Shaping a nanobody against a DUF1858 protein

A lysine stands out on one face of a DUF1858 domain-containing protein from Tissierellia, a positive charge beside a helical patch of methionines and isoleucines and a more polar loop. That face is the site for the nanobody examined here. None of these binders has been made or tested, so every structure and binding effect is a prediction.

Target sequence: MKLEKSTKIGELVEKYPEVKNFLKTLSPEYSNLDNPELFAMMKDIATLEMVAIKGGFEFDELKEKLENFINA

Starting nanobody: QVQLQESGGGLVQPGGSLRLSCAASGFTLSDYDMSWVRQAPGEGREWVSYILRVRSYTYYADSVKGRFTIARDNVKNTLYLLMDSLKSDDTAVYYCARISPKPDANDPDQQLIVWGQGTQVTVSS

Here is the predicted structure of the unmutated complex.
Amino acid sequence: MKLEKSTKIGELVEKYPEVKNFLKTLSPEYSNLDNPELFAMMKDIATLEMVAIKGGFEFDELKEKLENFINA
Amino acid sequence: QVQLQESGGGLVQPGGSLRLSCAASGFTLSDYDMSWVRQAPGEGREWVSYILRVRSYTYYADSVKGRFTIARDNVKNTLYLLMDSLKSDDTAVYYCARISPKPDANDPDQQLIVWGQGTQVTVSS
């Protein structure tokens, strides 16, 4: 799938379930992805732009890390 | 100890405005992501707005974008939701929520999500 700033975290995790655990290795800011109630609320709202900002990444930096992970 | 207290709800006509407040105690508001969530009668909880602790970056659900504003006042340790152009579909109980970035093994009572008590907003002509 194409990774854009507007890509929702839910559609990414649905296609690549391992991404949830991968993100947690990148920053402690992503530890709350394990909370099912929070994830269910945010999966269709939280964009990759929000994810990058939350973890302290530039968007292109996060995109590259995700692409390397999902294509490995 | 950690508490969130919402206020400012009420009855308002369509097109009206309200400001909700969420007073935080037991923690420093700016150290956490914060959110507003609403629940209409017989419905599940619906995400409304989110503010990141990082640079106070804000996000809104499409249904409220351009009408609602999330803000925080670190001096008063209070989160706000400024609601303009209210519609009947906005009728709900509004909750503020504190989102912890990670579990804290040294504080086993720390919850990943801390909920407020809720404040009722009713938009009716």

Numbering is sequential along each chain, not an antibody scheme, and residues belong to the binder unless marked as the target's. At the start, Asp33 in CDR1 forms a salt bridge with target Lys54. Tyr50, Leu52, Tyr57 and Tyr59 in CDR2 cover target Met42, Met50 and Ile53, while framework Trp47 and Trp115 meet target Ile45 and Met41. Each mutant is built on and compared with the current lead, initially this design.

True or false: R53V strengthens predicted binding? Result: false, it is essentially unchanged. Arg53 in CDR2 forms a salt bridge with target Glu29, while valine finds no lasting partner. That bridge seems dispensable here, though a new contact between Ile99 and target Met41 may compensate. The starting design stays.

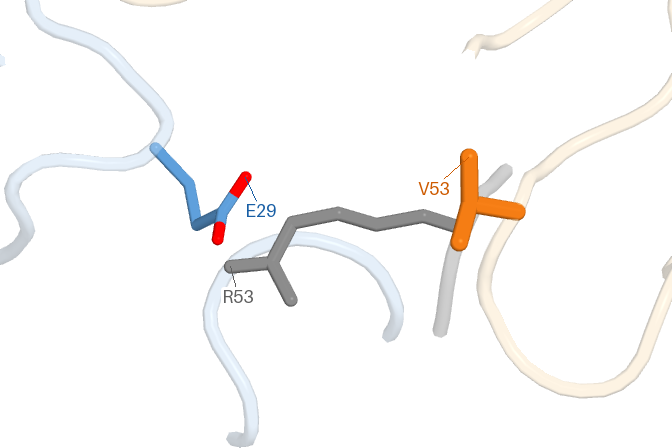
R53V beside target Glu29, with the old side chain gray, the new one orange and the target blue. The close-ups each come from a single predicted structure, whose polar contacts are dashed; some don't hold up in repeat predictions, and the text doesn't count them.

Is Y57Q+Y59R predicted to strengthen or weaken binding? Result: weaken it. Tyr57 rests on target Ile53, and Tyr59 lies against target Met50 and hydrogen bonds to its backbone. With both rings replaced, the complex cannot be modelled reliably. Flexible polar side chains may cover this greasy patch poorly.

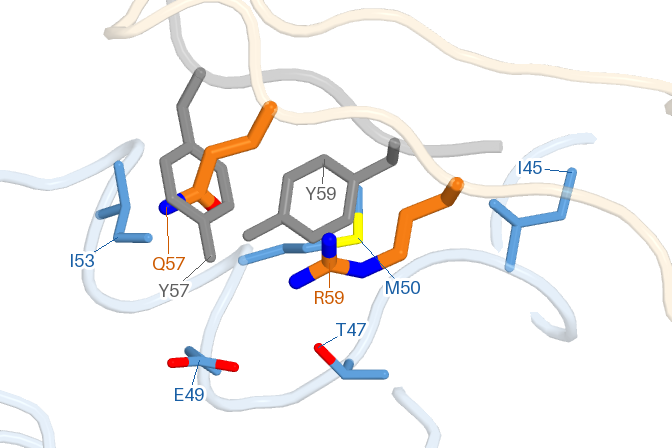
Y57Q+Y59R near target Glu49, Met50 and Ile53.

What is the predicted effect of L112D? Result: neutral. Leu112 in CDR3 touches target Asn35, and aspartate keeps that contact while adding a hydrogen bond. The bond may only repay the cost of taking water away from a charge. The replacement is not kept.

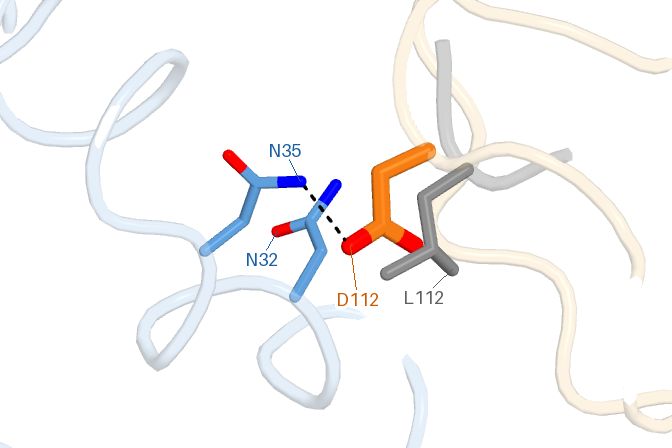
L112D with target Asn32 and Asn35.

Would P101F be worth keeping? Result: yes, predicted binding improves. Pro101 in CDR3 only grazes the target's loop. Phenylalanine reaches target Leu38, Met42 and Lys54, and its backbone hydrogen bonds to target Asn32. The gain plausibly comes from both a larger nonpolar surface and a backbone freed from proline's ring. This mutant becomes the current lead.

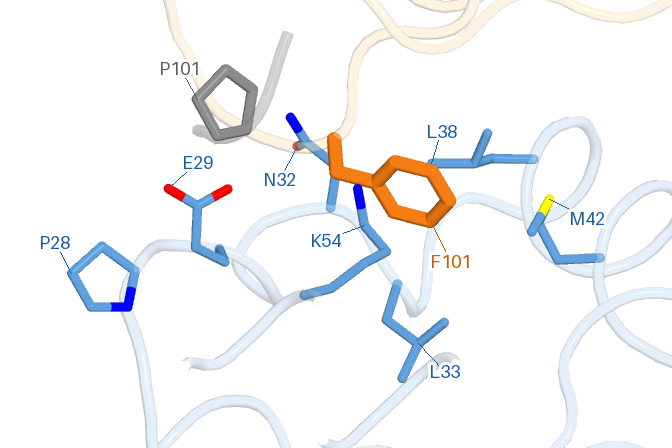
P101F among target Asn32, Leu38, Met42 and Lys54.

True or false: K102F improves modelled binding? Result: false, it stays about level. Lys102 gives up its salt bridge with target Glu29, and the ring settles against target Tyr30, Ala46, Met50, Val51 and Lys54. Phe101 also loses its hydrogen bonds to target Asn32, so gains and losses may cancel. The current lead keeps its lysine.

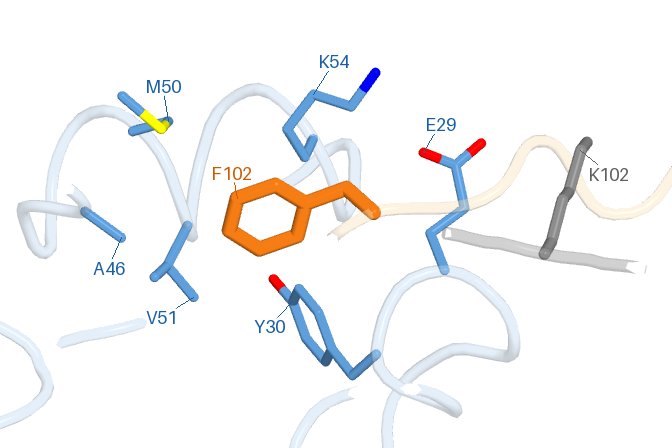
K102F near target Glu29, Tyr30 and Val51, with the old binder laid onto the new pose.

Should we expect S35K+Y50D to strengthen or weaken binding? Result: it is predicted to weaken it sharply. Ser35 has no stable contact, but Tyr50 lies across target Met42, Ile45 and Met50. No dependable pose emerges for the mutant. Placing two charges by this nonpolar surface is probably costly, though their effects cannot be separated.

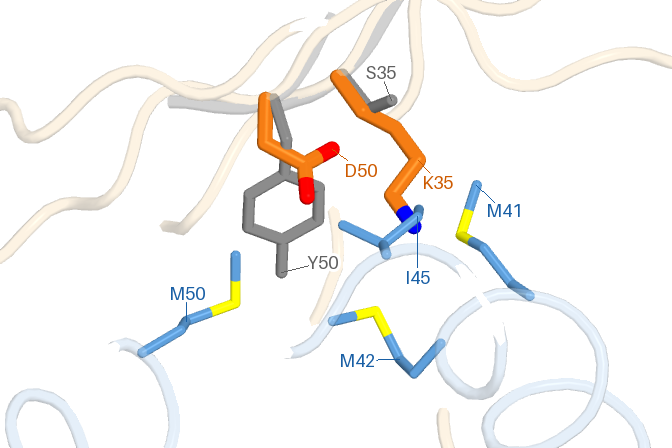
S35K+Y50D laid onto the earlier pose, with target Met41, Met42, Ile45 and Met50.

How does D33Y+P103Q affect predicted binding? Result: negatively, and by a lot. The pair removes the charge that meets target Lys54 and a proline resting on target Ser31. The mutant's placement is uncertain, and either the missing salt bridge or a looser CDR3 could be responsible.

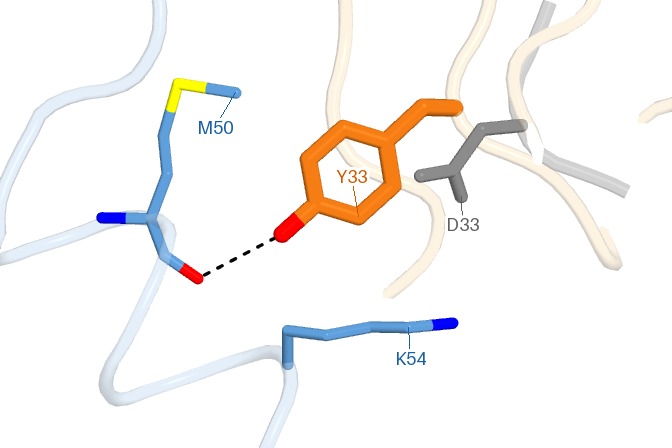
D33Y with target Met50 and Lys54.

Does S35L+Y57V earn a place in the design? Result: yes, computed binding improves. Leu35 in CDR1 reaches target Met41 and Ile45, which serine did not engage, while Val57 gives up the tyrosine's contact with target Ile53. The added hydrophobic packing is the likelier cause, but neither replacement is tried alone. Both enter the current lead.

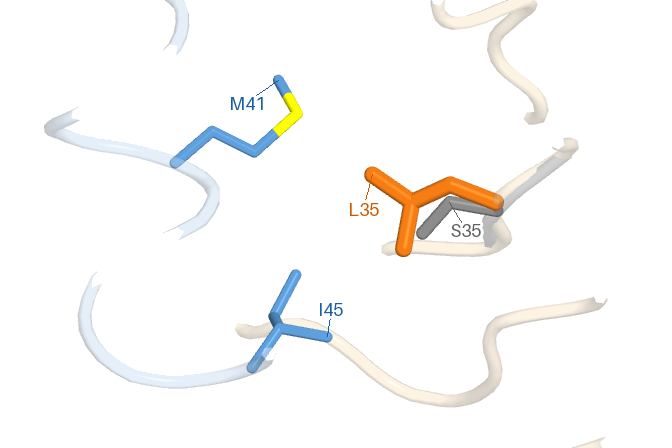
S35L with target Met41 and Ile45.

True or false: L35S+K102F strengthens predicted binding? Result: false, it gets weaker. Serine loses the contacts with target Met41 and Ile45, while Phe102 again trades a salt bridge for packing around target Tyr30 and Val51. Since K102F was neutral earlier, the loss points toward Leu35 being useful.

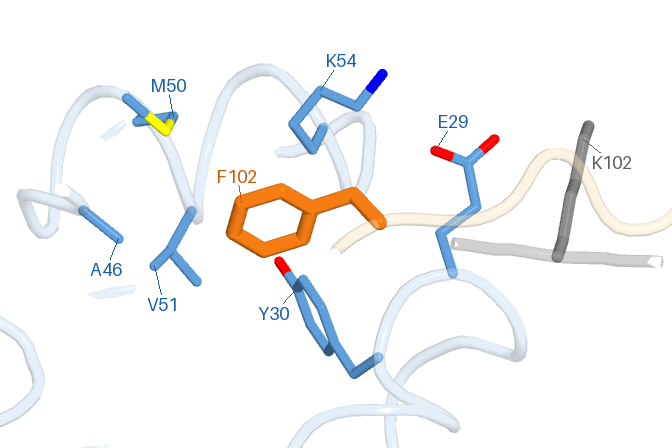
K102F with target Tyr30, Met50 and Val51, the old binder overlaid on the new pose.

Is L52F+L112F predicted to tighten or loosen binding? Result: loosen it considerably. Phe52 keeps leucine's contacts with target Met50 and Ile53 and adds target Lys54, and Phe112 still touches target Asn32 and Asn35. Elsewhere, Tyr50 loses target Ile45 and Val54 loses target Ile53, suggesting that extra bulk disturbs the surrounding fit.

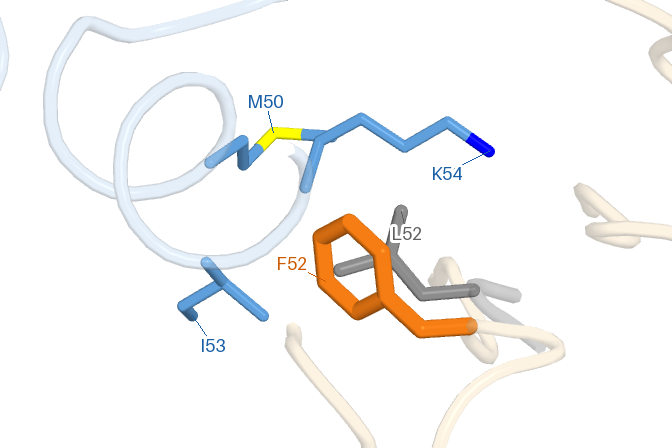
L52F against target Met50, Ile53 and Lys54.

What is the modelled effect of S100I+F101L? Result: negative. Ile100 gains a backbone hydrogen bond to target Asn32, which serine only brushed. Leu101 still reaches target Leu38 and Lys54 but loses target Met42 and a backbone bond to target Ser31. Leucine may fill this space less well than a ring, although Ile100 could share the blame.

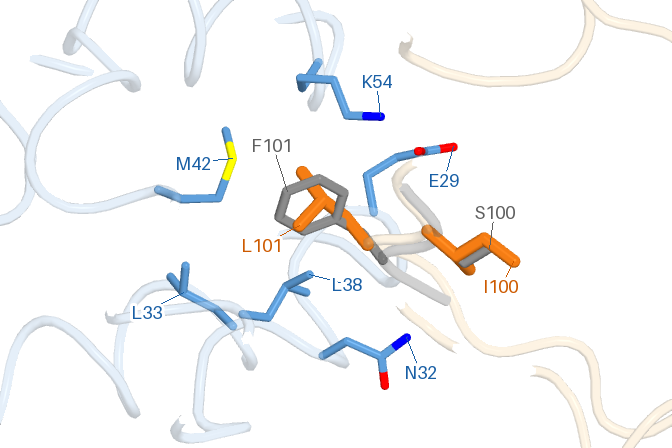
S100I+F101L near target Asn32, Leu38, Met42 and Lys54.

Would L52Y+K102H be worth adopting? Result: no, predicted binding falls steeply. Tyr52 swaps packing against target Met50 for a hydrogen bond to its backbone, and His102 turns the salt bridge with target Glu29 into a hydrogen bond. Tyr50 and Val54 lose the same contacts as in the Phe52 mutant, hinting that a ring crowds position 52.

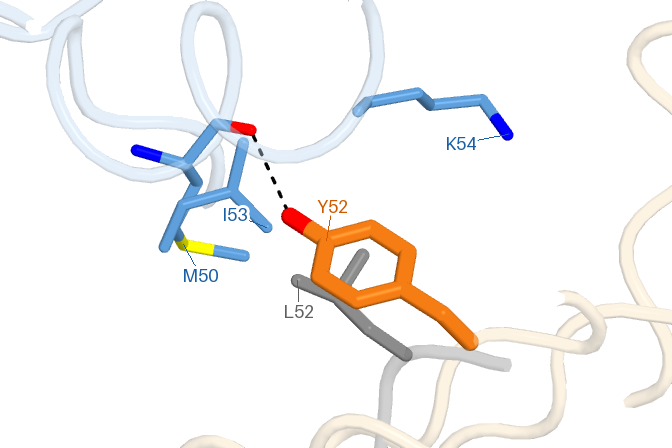
L52Y beside target Met50, Ile53 and Lys54.

True or false: D33N improves computed binding? Result: false, it becomes much weaker. Asparagine is close to aspartate in shape but cannot form the salt bridge with target Lys54, and the model finds no convincing arrangement. So small a replacement is good evidence that the charge itself matters.

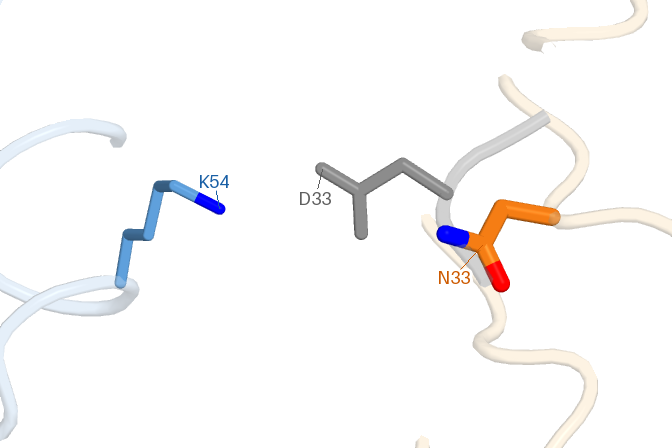
D33N with target Lys54.

Is F101K predicted to strengthen or weaken binding? Result: weaken it. Lysine abandons the ring's contacts with target Leu38, Met42 and Lys54 to pair with target Glu29, while Lys102 loses that same partner. The binder apparently sacrifices packing just to move a salt bridge.

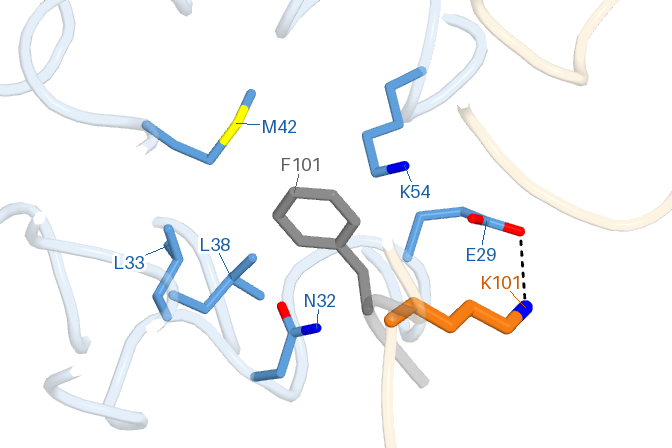
F101K among target Glu29, Asn32, Leu38 and Met42.

What is the expected effect of Y59R? Result: negative. Arginine stays against target Met50 and adds a salt bridge with target Glu49, but Leu52 loses its hold on that methionine. An exposed charge pair may be worth less than the fit a flat ring provides.

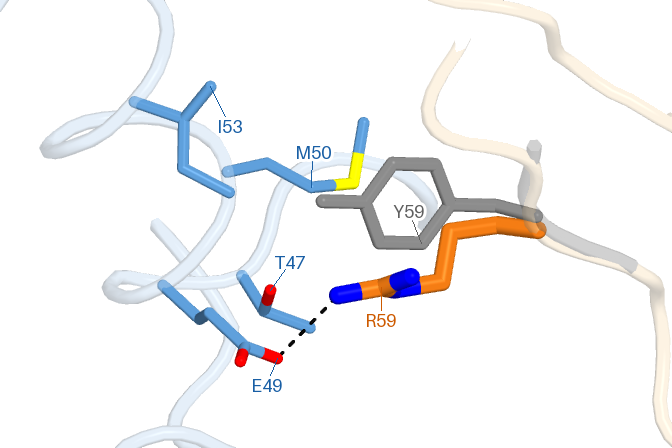
Y59R with target Glu49 and Met50.

Is K102F+D104Q worth carrying forward? Result: yes, predicted binding improves. Phe102 exchanges the salt bridge with target Glu29 for target Tyr30, Met50, Val51 and Lys54, and Ile99 gains target Leu38 and Met42. Position 104 makes no lasting contact before or after, so the contacts leave its role unexplained. K102F alone was neutral in an earlier lead, so the credit stays with the pair, which joins the current lead.

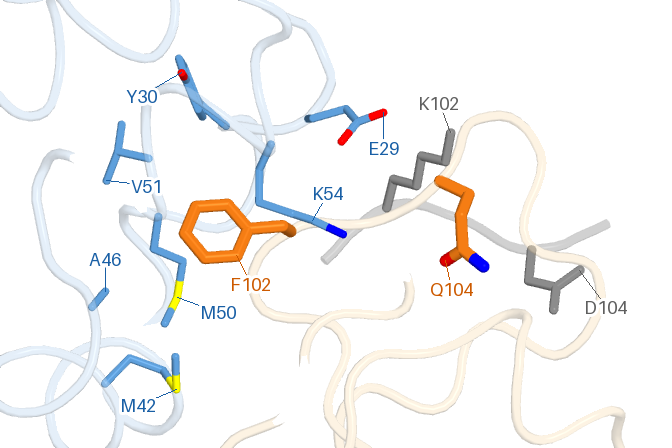
K102F+D104Q near target Tyr30, Met50, Val51 and Lys54, with the old binder laid onto the new pose.

True or false: L112P strengthens modelled binding? Result: false, it weakens greatly. Proline keeps leucine's contact with target Leu38 and adds target Asn35, but Ile99 loses target Leu38 and Met42, and Tyr59 loses a hydrogen bond to target Glu49. Aspartate was tolerated here earlier, so proline's backbone constraint may be reshaping CDR3.

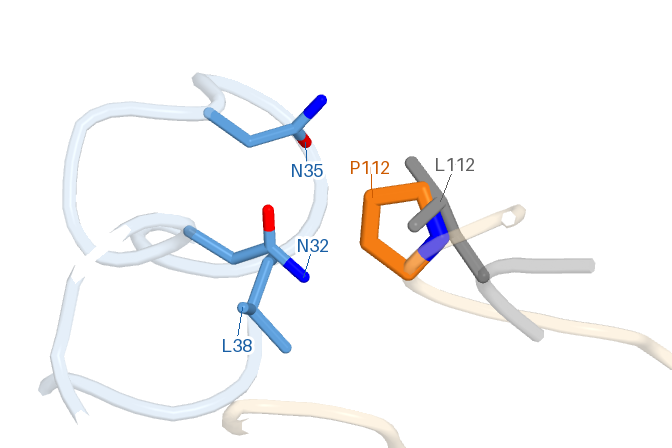
L112P beside target Asn32, Asn35 and Leu38.

Does Y50W raise or lower predicted affinity? Result: it lowers it substantially. Tyrosine spans target Met42, Ile45 and Met50, whereas tryptophan sits on target Met50, Ile53 and Lys54. The binder shifts, with Leu35 losing target Met41 and Leu52 losing target Met50 and Ile53. The larger ring probably does not fit the original space.

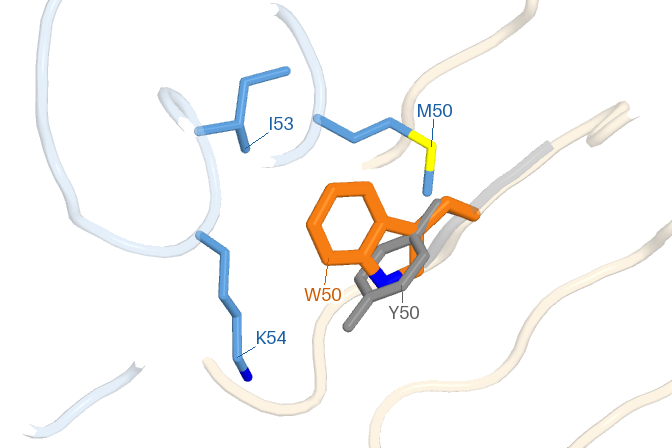
Y50W with target Met50, Ile53 and Lys54, the old binder overlaid on the new pose.

What is the computed effect of D33W+Y59M? Result: strongly negative. The replacements remove the acid paired with target Lys54 and the tyrosine that meets target Glu49 and Met50, leaving no trustworthy model of the complex. Given D33N, the lost charge could be explanation enough.

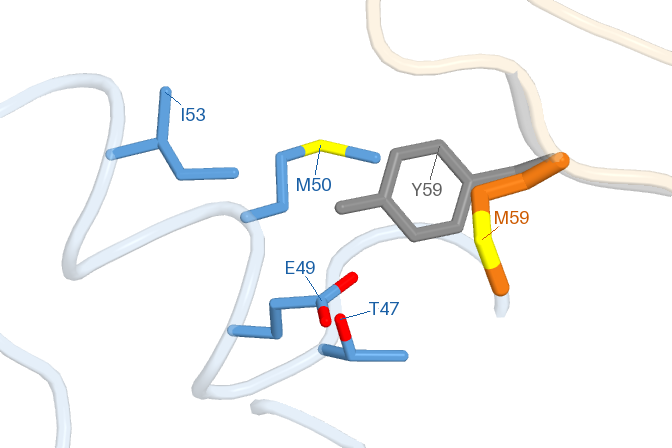
Y59M laid onto the earlier pose, near target Glu49, Met50 and Ile53.

The best design overall is S35L+Y57V+P101F+K102F+D104Q. It is predicted to bind far better than the starting nanobody, and its interface is modelled with confidence.

Final sequence: QVQLQESGGGLVQPGGSLRLSCAASGFTLSDYDMLWVRQAPGEGREWVSYILRVRSVTYYADSVKGRFTIARDNVKNTLYLLMDSLKSDDTAVYYCARISFFPQANDPDQQLIVWGQGTQVTVSS

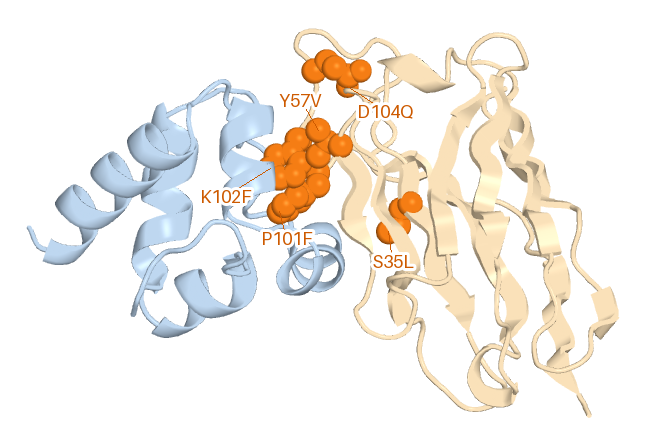
The final complex, with the target pale blue, the binder pale orange and side chains that differ from the start as orange spheres.

For this target, the predictions favor one charged anchor amid closely fitted hydrophobic side chains. The anchor is Asp33, facing target Lys54. Tyr50, Leu52 and Tyr59 surround target Met50, while Leu35, Ile99 and the framework tryptophans cover the patch formed by target Met41, Met42 and Ile45. In CDR3, phenylalanine is favored at 101, against target Leu38 and Met42, and at 102, against target Tyr30 and Val51, when accompanied by Gln104.

The predictions argue against neutralizing position 33, enlarging Tyr50, putting arginine at 59 or placing proline at 112. Paired replacements also cast doubt on rings at 52 and charges at 35 and 50. New polar contacts with target Glu29, Asn35 or Glu49 bring no predicted gain in these mutants, so the better prospect is to fill nonpolar gaps without displacing neighbors that already fit.